# Reading mutations in a minibinder against a Chloroflexota protein

The target is a pyridoxamine 5'-phosphate oxidase N-terminal domain-containing protein from Chloroflexota, or one domain of it.

Target sequence: MTSQLSDWARQFLHELHYAVLSTLNPDGSAQLTTMWYVLGDDATIIMSTLTHVRKVKNLRRDARIAICVPDGNRYVSLSGQASICEEQSRVRRDIEQLVQRYVPDEAARPQTVELLFGQGRVSLHFTPEKVTEFSL

Starting binder, 91 residues: MVKEFLLKVIDVMIERSKDEEEKEMLKIVREFVEKYAKPNESFEELIKKAEELIKENPNDEELRKAAEGLIKFFEDDGADPMSLFVVVHLM

The site mixes nonpolar, polar and positively charged surfaces. The binder's first helix rests on target Leu115 and Gly118, its third meets target Leu50, His52 and Gln119, and acidic residues around the start of its fifth face target Arg54, Lys55 and Lys57. Every structure and outcome here is computed, with no binding measured.

## p.Ser83Leu/p.Met91Gln

Is this mutant a gain or a loss for predicted binding?

Prediction: Seemingly a wash, so the starting design stays. Neither binder position, 83 in the fifth helix or 91 at the chain's end, holds a steady target contact before or after.

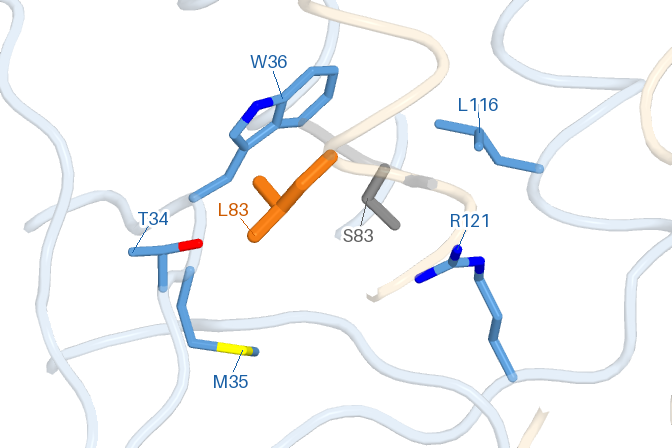
Binder p.Ser83Leu, with the old side chain gray, the new one orange, and target residues including Met35, Trp36 and Arg121 blue. These views use one predicted model apiece and draw its polar contacts as dashes; the discussion ignores those that don't recur across predictions.

## p.Ser42Ala

Is any binding penalty expected from p.Ser42Ala?

Prediction: Yes, a large one. Binder Ser42, in the loop before the third helix, lies against target Gln119; with alanine, the binder cannot be placed reliably. Serine hydroxyls often stabilize the start of a helix, a role that may be lost here.

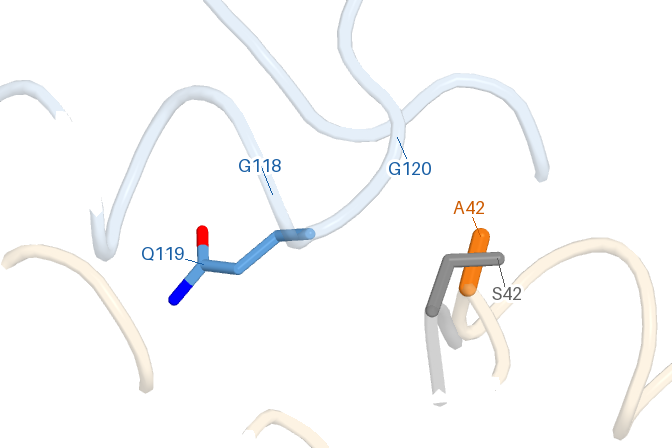
Binder p.Ser42Ala beside target Gly118, Gln119 and Gly120.

## p.Val2Asn

Which word fits the modelled binding of p.Val2Asn: stronger or weaker?

Prediction: Weaker, by far. Binder Val2, in the first helix, rests on target Gly118, while the mutant has no dependable docked position. Polar asparagine is probably a poor substitute in this close packing.

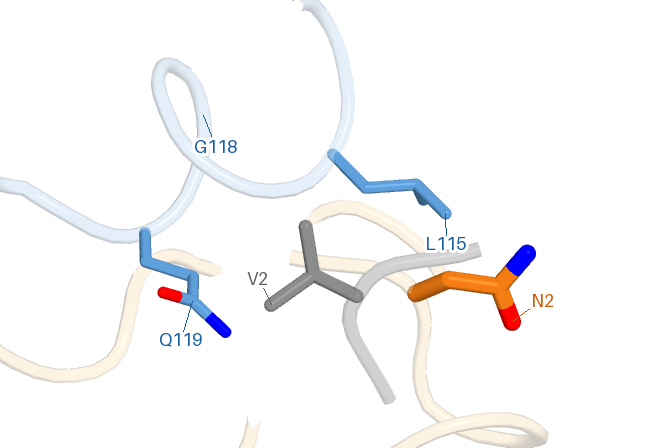
Binder p.Val2Asn near target Leu115, Gly118 and Gln119.

## p.Glu44Asp/p.Pro81Glu

Does this pair compromise predicted binding relative to the best design so far?

Prediction: No, it is an improvement, and both mutations are carried forward. In the binder's third helix, the shorter Asp44 keeps the hydrogen bond to target His52 but gives up packing against it. In the fifth, Glu81 reaches target Thr33, where proline had no steady contact. The binder shifts, and its Asp77 and Asp80 gain hydrogen bonds to the target backbone. Neither mutation can be credited alone.

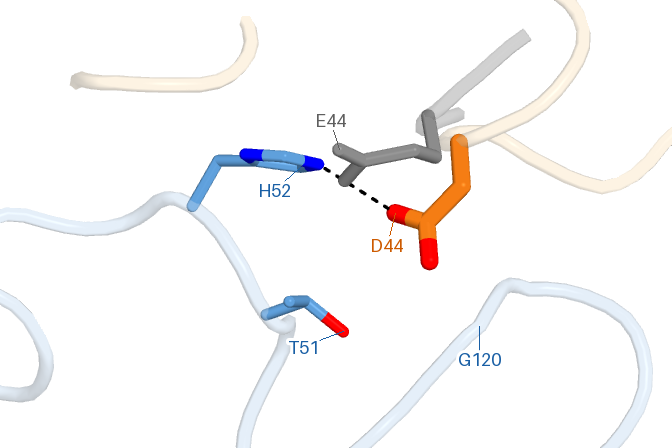
Binder p.Glu44Asp with target Thr51, His52 and Gly120.

## p.Glu81Ser

Is the design expected to bind worse after p.Glu81Ser?

Prediction: No, about the same. Binder Glu81 packs against target Thr33, whereas serine only grazes target Thr34, so that packing seems dispensable here. Glutamate stays.

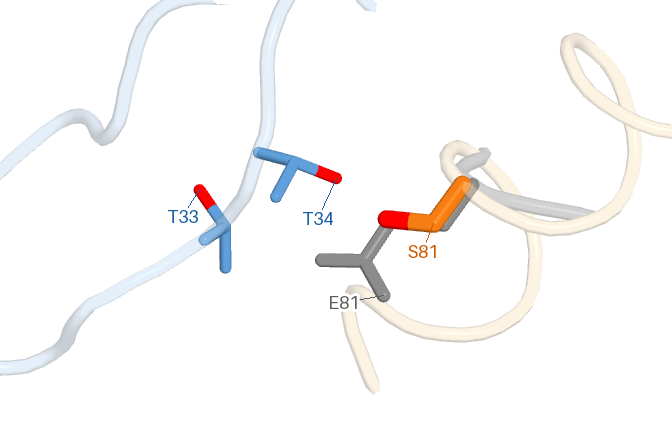
Binder p.Glu81Ser beside target Thr33 and Thr34.

## p.Asp80Leu

What does p.Asp80Leu do to computed affinity?

Prediction: It leaves it about unchanged, and aspartate stays. Binder Asp80, in the fifth helix, forms salt bridges with target Lys55 and Arg121 and hydrogen bonds with target Thr49 and the Leu50 backbone. Leucine retains only packing against Leu50. The polar contacts may barely repay the cost of stripping water from a charge.

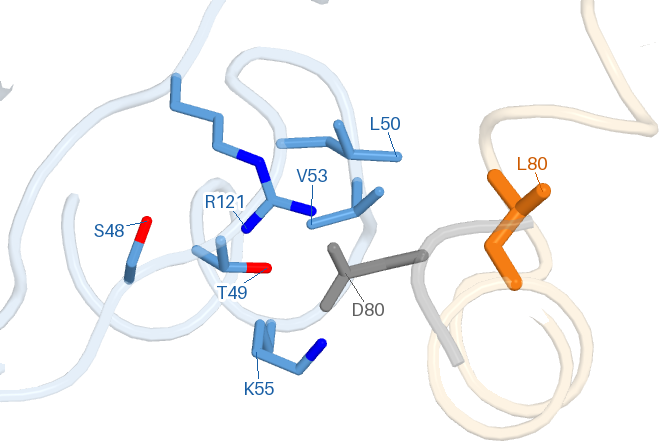
Binder p.Asp80Leu among target Thr49, Leu50, Lys55 and Arg121.

## p.Glu81Asp

Would you call p.Glu81Asp a gain or a loss for modelled binding?

Prediction: Seemingly neither, so it is not kept. The shorter acid lets go of target Thr33 and only brushes target Thr34 and Lys55, again suggesting that the Thr33 contact adds little.

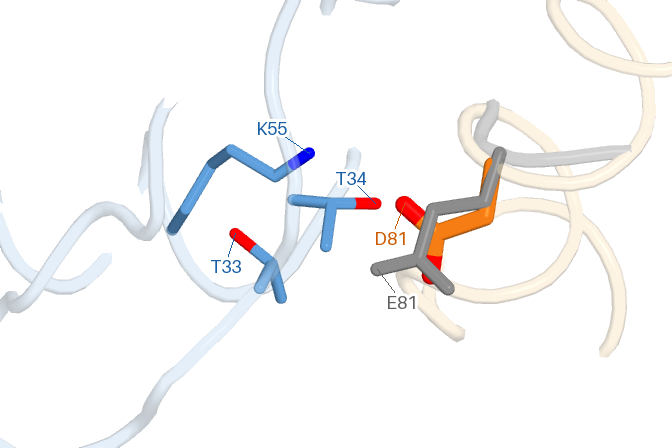
Binder p.Glu81Asp near target Thr33, Thr34 and Lys55.

## p.Ser42Thr

Any predicted binding penalty from p.Ser42Thr?

Prediction: None, and no bonus either, so serine stays. Binder Ser42 now only skims target Gly118 through Gly120, while threonine settles against Gly118. Tolerance of threonine but not alanine fits a role for the hydroxyl.

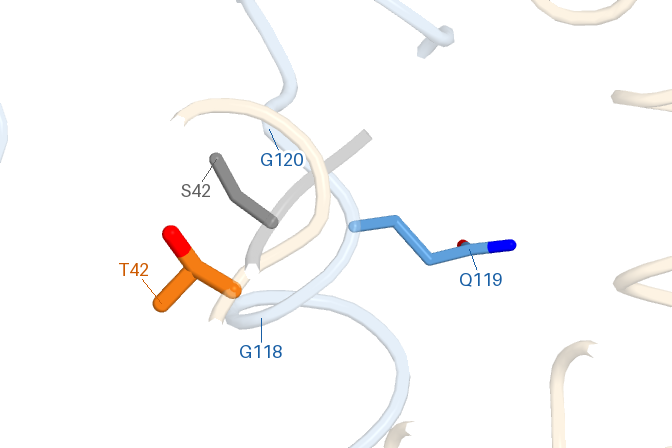
Binder p.Ser42Thr beside target Gly118, Gln119 and Gly120.

## p.Asp77Glu

Is computed binding stronger or weaker with p.Asp77Glu?

Prediction: About equal, and aspartate stays. At this fifth-helix position, either acid forms a salt bridge with target Lys55 and hydrogen bonds with target Gln31 and the backbone of Arg54 and Lys55. The site apparently accommodates the extra length.

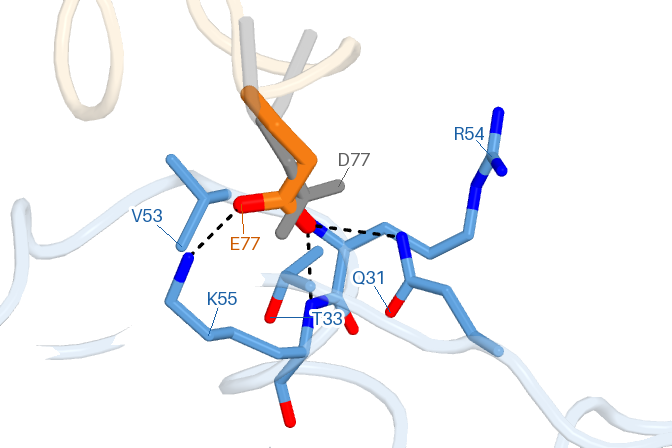
Binder p.Asp77Glu among target Gln31, Thr33, Arg54 and Lys55.

## p.Asp80Gly

Does p.Asp80Gly compromise modelled binding?

Prediction: No, it matches the best design so far, which stands. Glycine gives up the aspartate's salt bridges and hydrogen bonds, scarcely reaching target Leu50 and Arg121. As with leucine, a well-connected side chain appears replaceable.

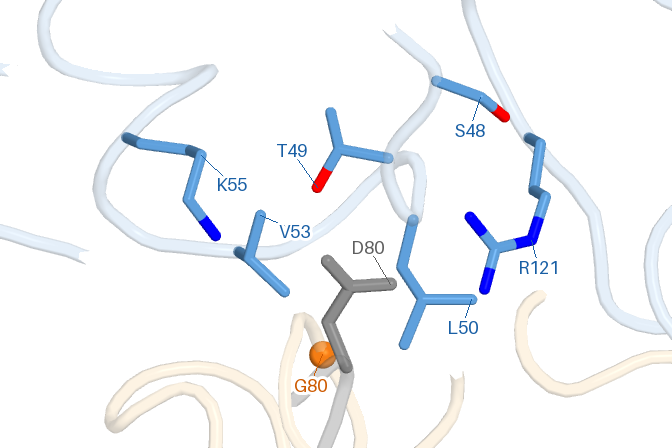
Binder p.Asp80Gly with target Thr49, Leu50, Lys55 and Arg121.

## p.Leu84Tyr

Is p.Leu84Tyr expected to make a worse binder than the best design so far?

Prediction: No, a better one, and it is carried forward. Binder Leu84, in the fifth helix, leans on target Trp36. Tyrosine extends that packing to target Tyr18 and Met35, and hydrogen-bonds to target Thr34 and the backbone of Thr34 and Met35. Its broad ring plausibly covers this partly aromatic patch more fully.

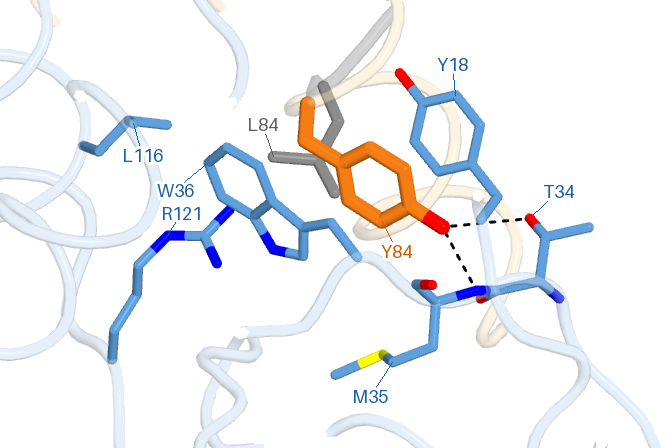
Binder p.Leu84Tyr among target Tyr18, Thr34, Met35 and Trp36.

## p.Ser83Arg

What does p.Ser83Arg do to predicted affinity?

Prediction: It lowers it sharply. Binder Ser83 now hydrogen-bonds to target Gln119, whereas arginine finds no steady partner. Leucine was tolerated in an earlier double mutant, so the trouble may be arginine's length or its positive charge near target Arg121.

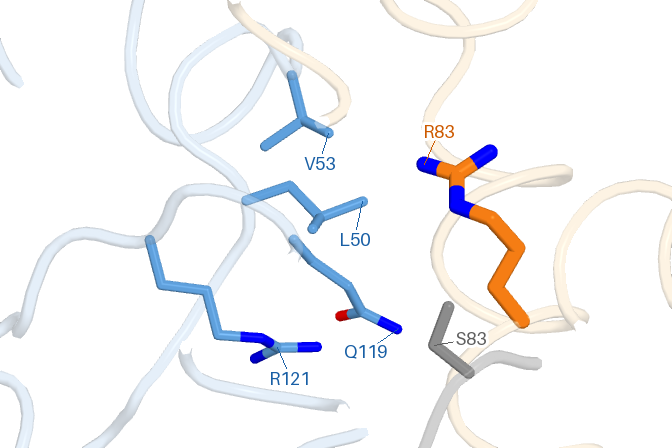
Binder p.Ser83Arg near target Leu50, Gln119 and Arg121.

## p.Phe43Ile/p.Tyr84Phe

In your view, is this pair a gain or a loss for computed binding?

Prediction: Seemingly neither, and it is not kept. In the binder's third helix, Ile43 preserves phenylalanine's packing against target Leu50 and Gln119 and its backbone hydrogen bond to Gln119. Binder Phe84 loses tyrosine's hydrogen bonds and packs only against target Trp36. The ring may matter more than the hydroxyl at 84, though the paired mutation could mask a cost.

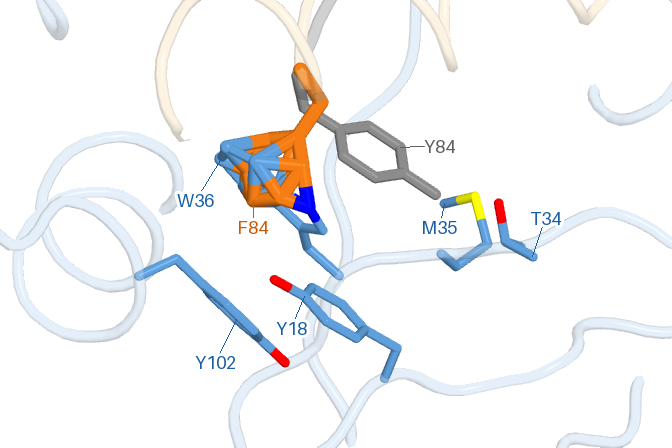
Binder p.Tyr84Phe with target Tyr18, Thr34, Met35 and Trp36.

## p.Phe43Tyr

Does p.Phe43Tyr carry any modelled binding penalty?

Prediction: None; it brings a large bonus and is carried forward. Binder Tyr43 keeps phenylalanine's contacts with target Leu50 and Gln119 and adds a side-chain hydrogen bond to Gln119. Binder Met1 also comes to rest on target Leu115. A ring bearing a hydroxyl seems well matched to a leucine beside a polar amide.

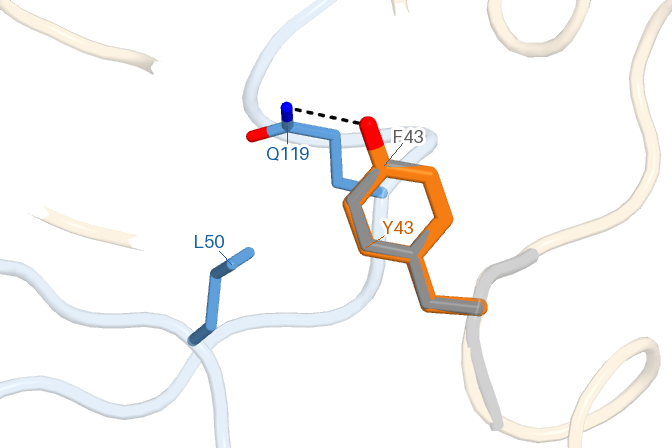
Binder p.Phe43Tyr beside target Leu50 and Gln119.

## p.Phe5Leu/p.Phe85Leu

Stronger or weaker: which describes this mutant's predicted binding?

Prediction: Much weaker. In the binder's first helix, Leu5 keeps phenylalanine's contact with target Leu115 and adds target Gln119. In the fifth, position 85 trades target Tyr18 for Trp36. The binder shifts, and its Tyr43 loses the side-chain hydrogen bond to target Gln119. The rings may help hold the binder's orientation, but their effects cannot be separated.

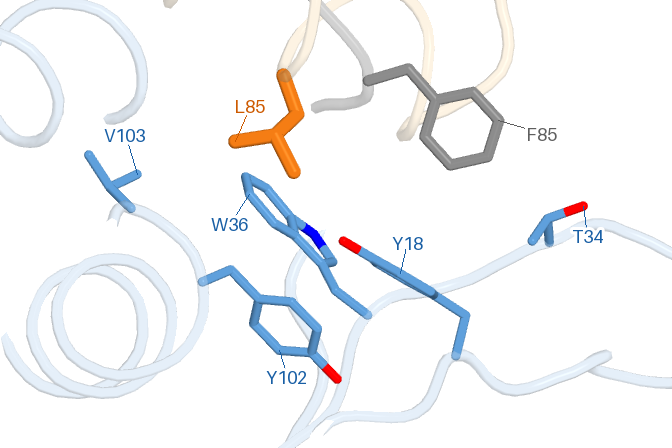
Binder p.Phe85Leu near target Tyr18, Trp36 and Tyr102.

## p.Val88Asn

Is p.Val88Asn expected to compromise binding?

Prediction: Yes, it compromises it. Binder Val88, in the fifth helix, nestles against target Trp36 and Tyr102, which asparagine hardly touches. Binder Tyr84 also loses contacts with target Tyr18 and Thr34. These aromatic target residues probably prefer a nonpolar neighbor.

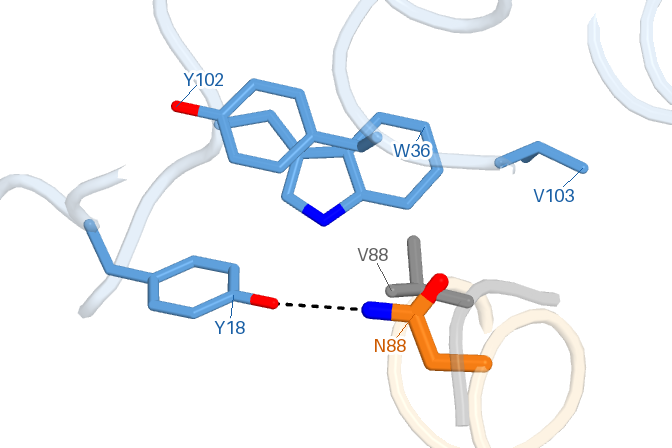
Binder p.Val88Asn among target Tyr18, Trp36 and Tyr102.

## p.Glu81Gln

After p.Glu81Gln, is computed binding worse than in the best design so far?

Prediction: Yes, it is worse. Glutamine still hydrogen-bonds to target Thr34 and adds a bond to its backbone, but loses glutamate's packing there. Binder Tyr84 loses contacts with target Tyr18 and the Thr34 backbone. Since neutral serine was tolerated earlier, disturbance of Tyr84, absent then, seems a likelier cause than lost charge alone.

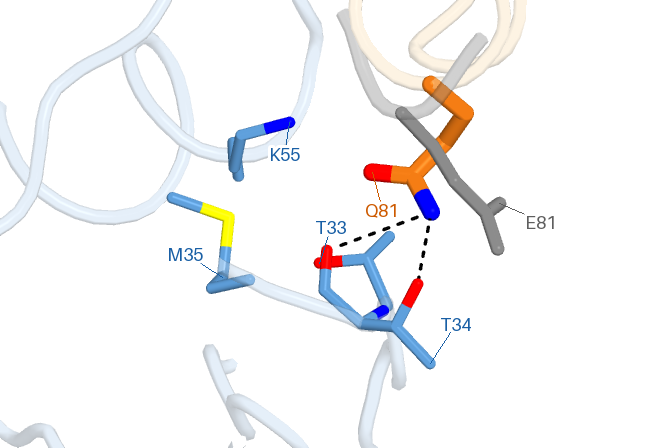
Binder p.Glu81Gln with target Thr33, Thr34, Met35 and Lys55.

## The best design and what this target wants

The best design overall is p.Phe43Tyr/p.Glu44Asp/p.Pro81Glu/p.Leu84Tyr. It is predicted to bind far better than the start, with a confidently modelled interface.

Final sequence: MVKEFLLKVIDVMIERSKDEEEKEMLKIVREFVEKYAKPNESYDELIKKAEELIKENPNDEELRKAAEGLIKFFEDDGADEMSYFVVVHLM

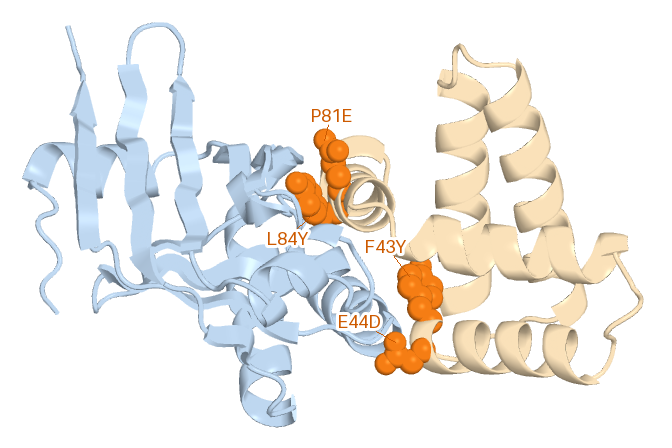
The whole final complex, with the target pale blue, the binder pale orange and side chains that differ from the start as orange spheres.

The predictions favor tyrosine at binder position 43, against target Leu50 and Gln119, and an aromatic ring at 84, with tyrosine best supported, against the patch around target Trp36. They also favor nonpolar residues at binder positions 2 and 88, the phenylalanine pair at 5 and 85, and a small hydroxyl-bearing residue at 42.

Among the binder's acids, Asp44 and Glu81 are favored as a pair, either acid serves at 77, and Asp80 appears replaceable despite its salt bridges. The predictions argue against alanine at binder position 42, asparagine at 2 or 88, arginine at 83, leucine at both 5 and 85, and glutamine at 81 alongside Tyr84.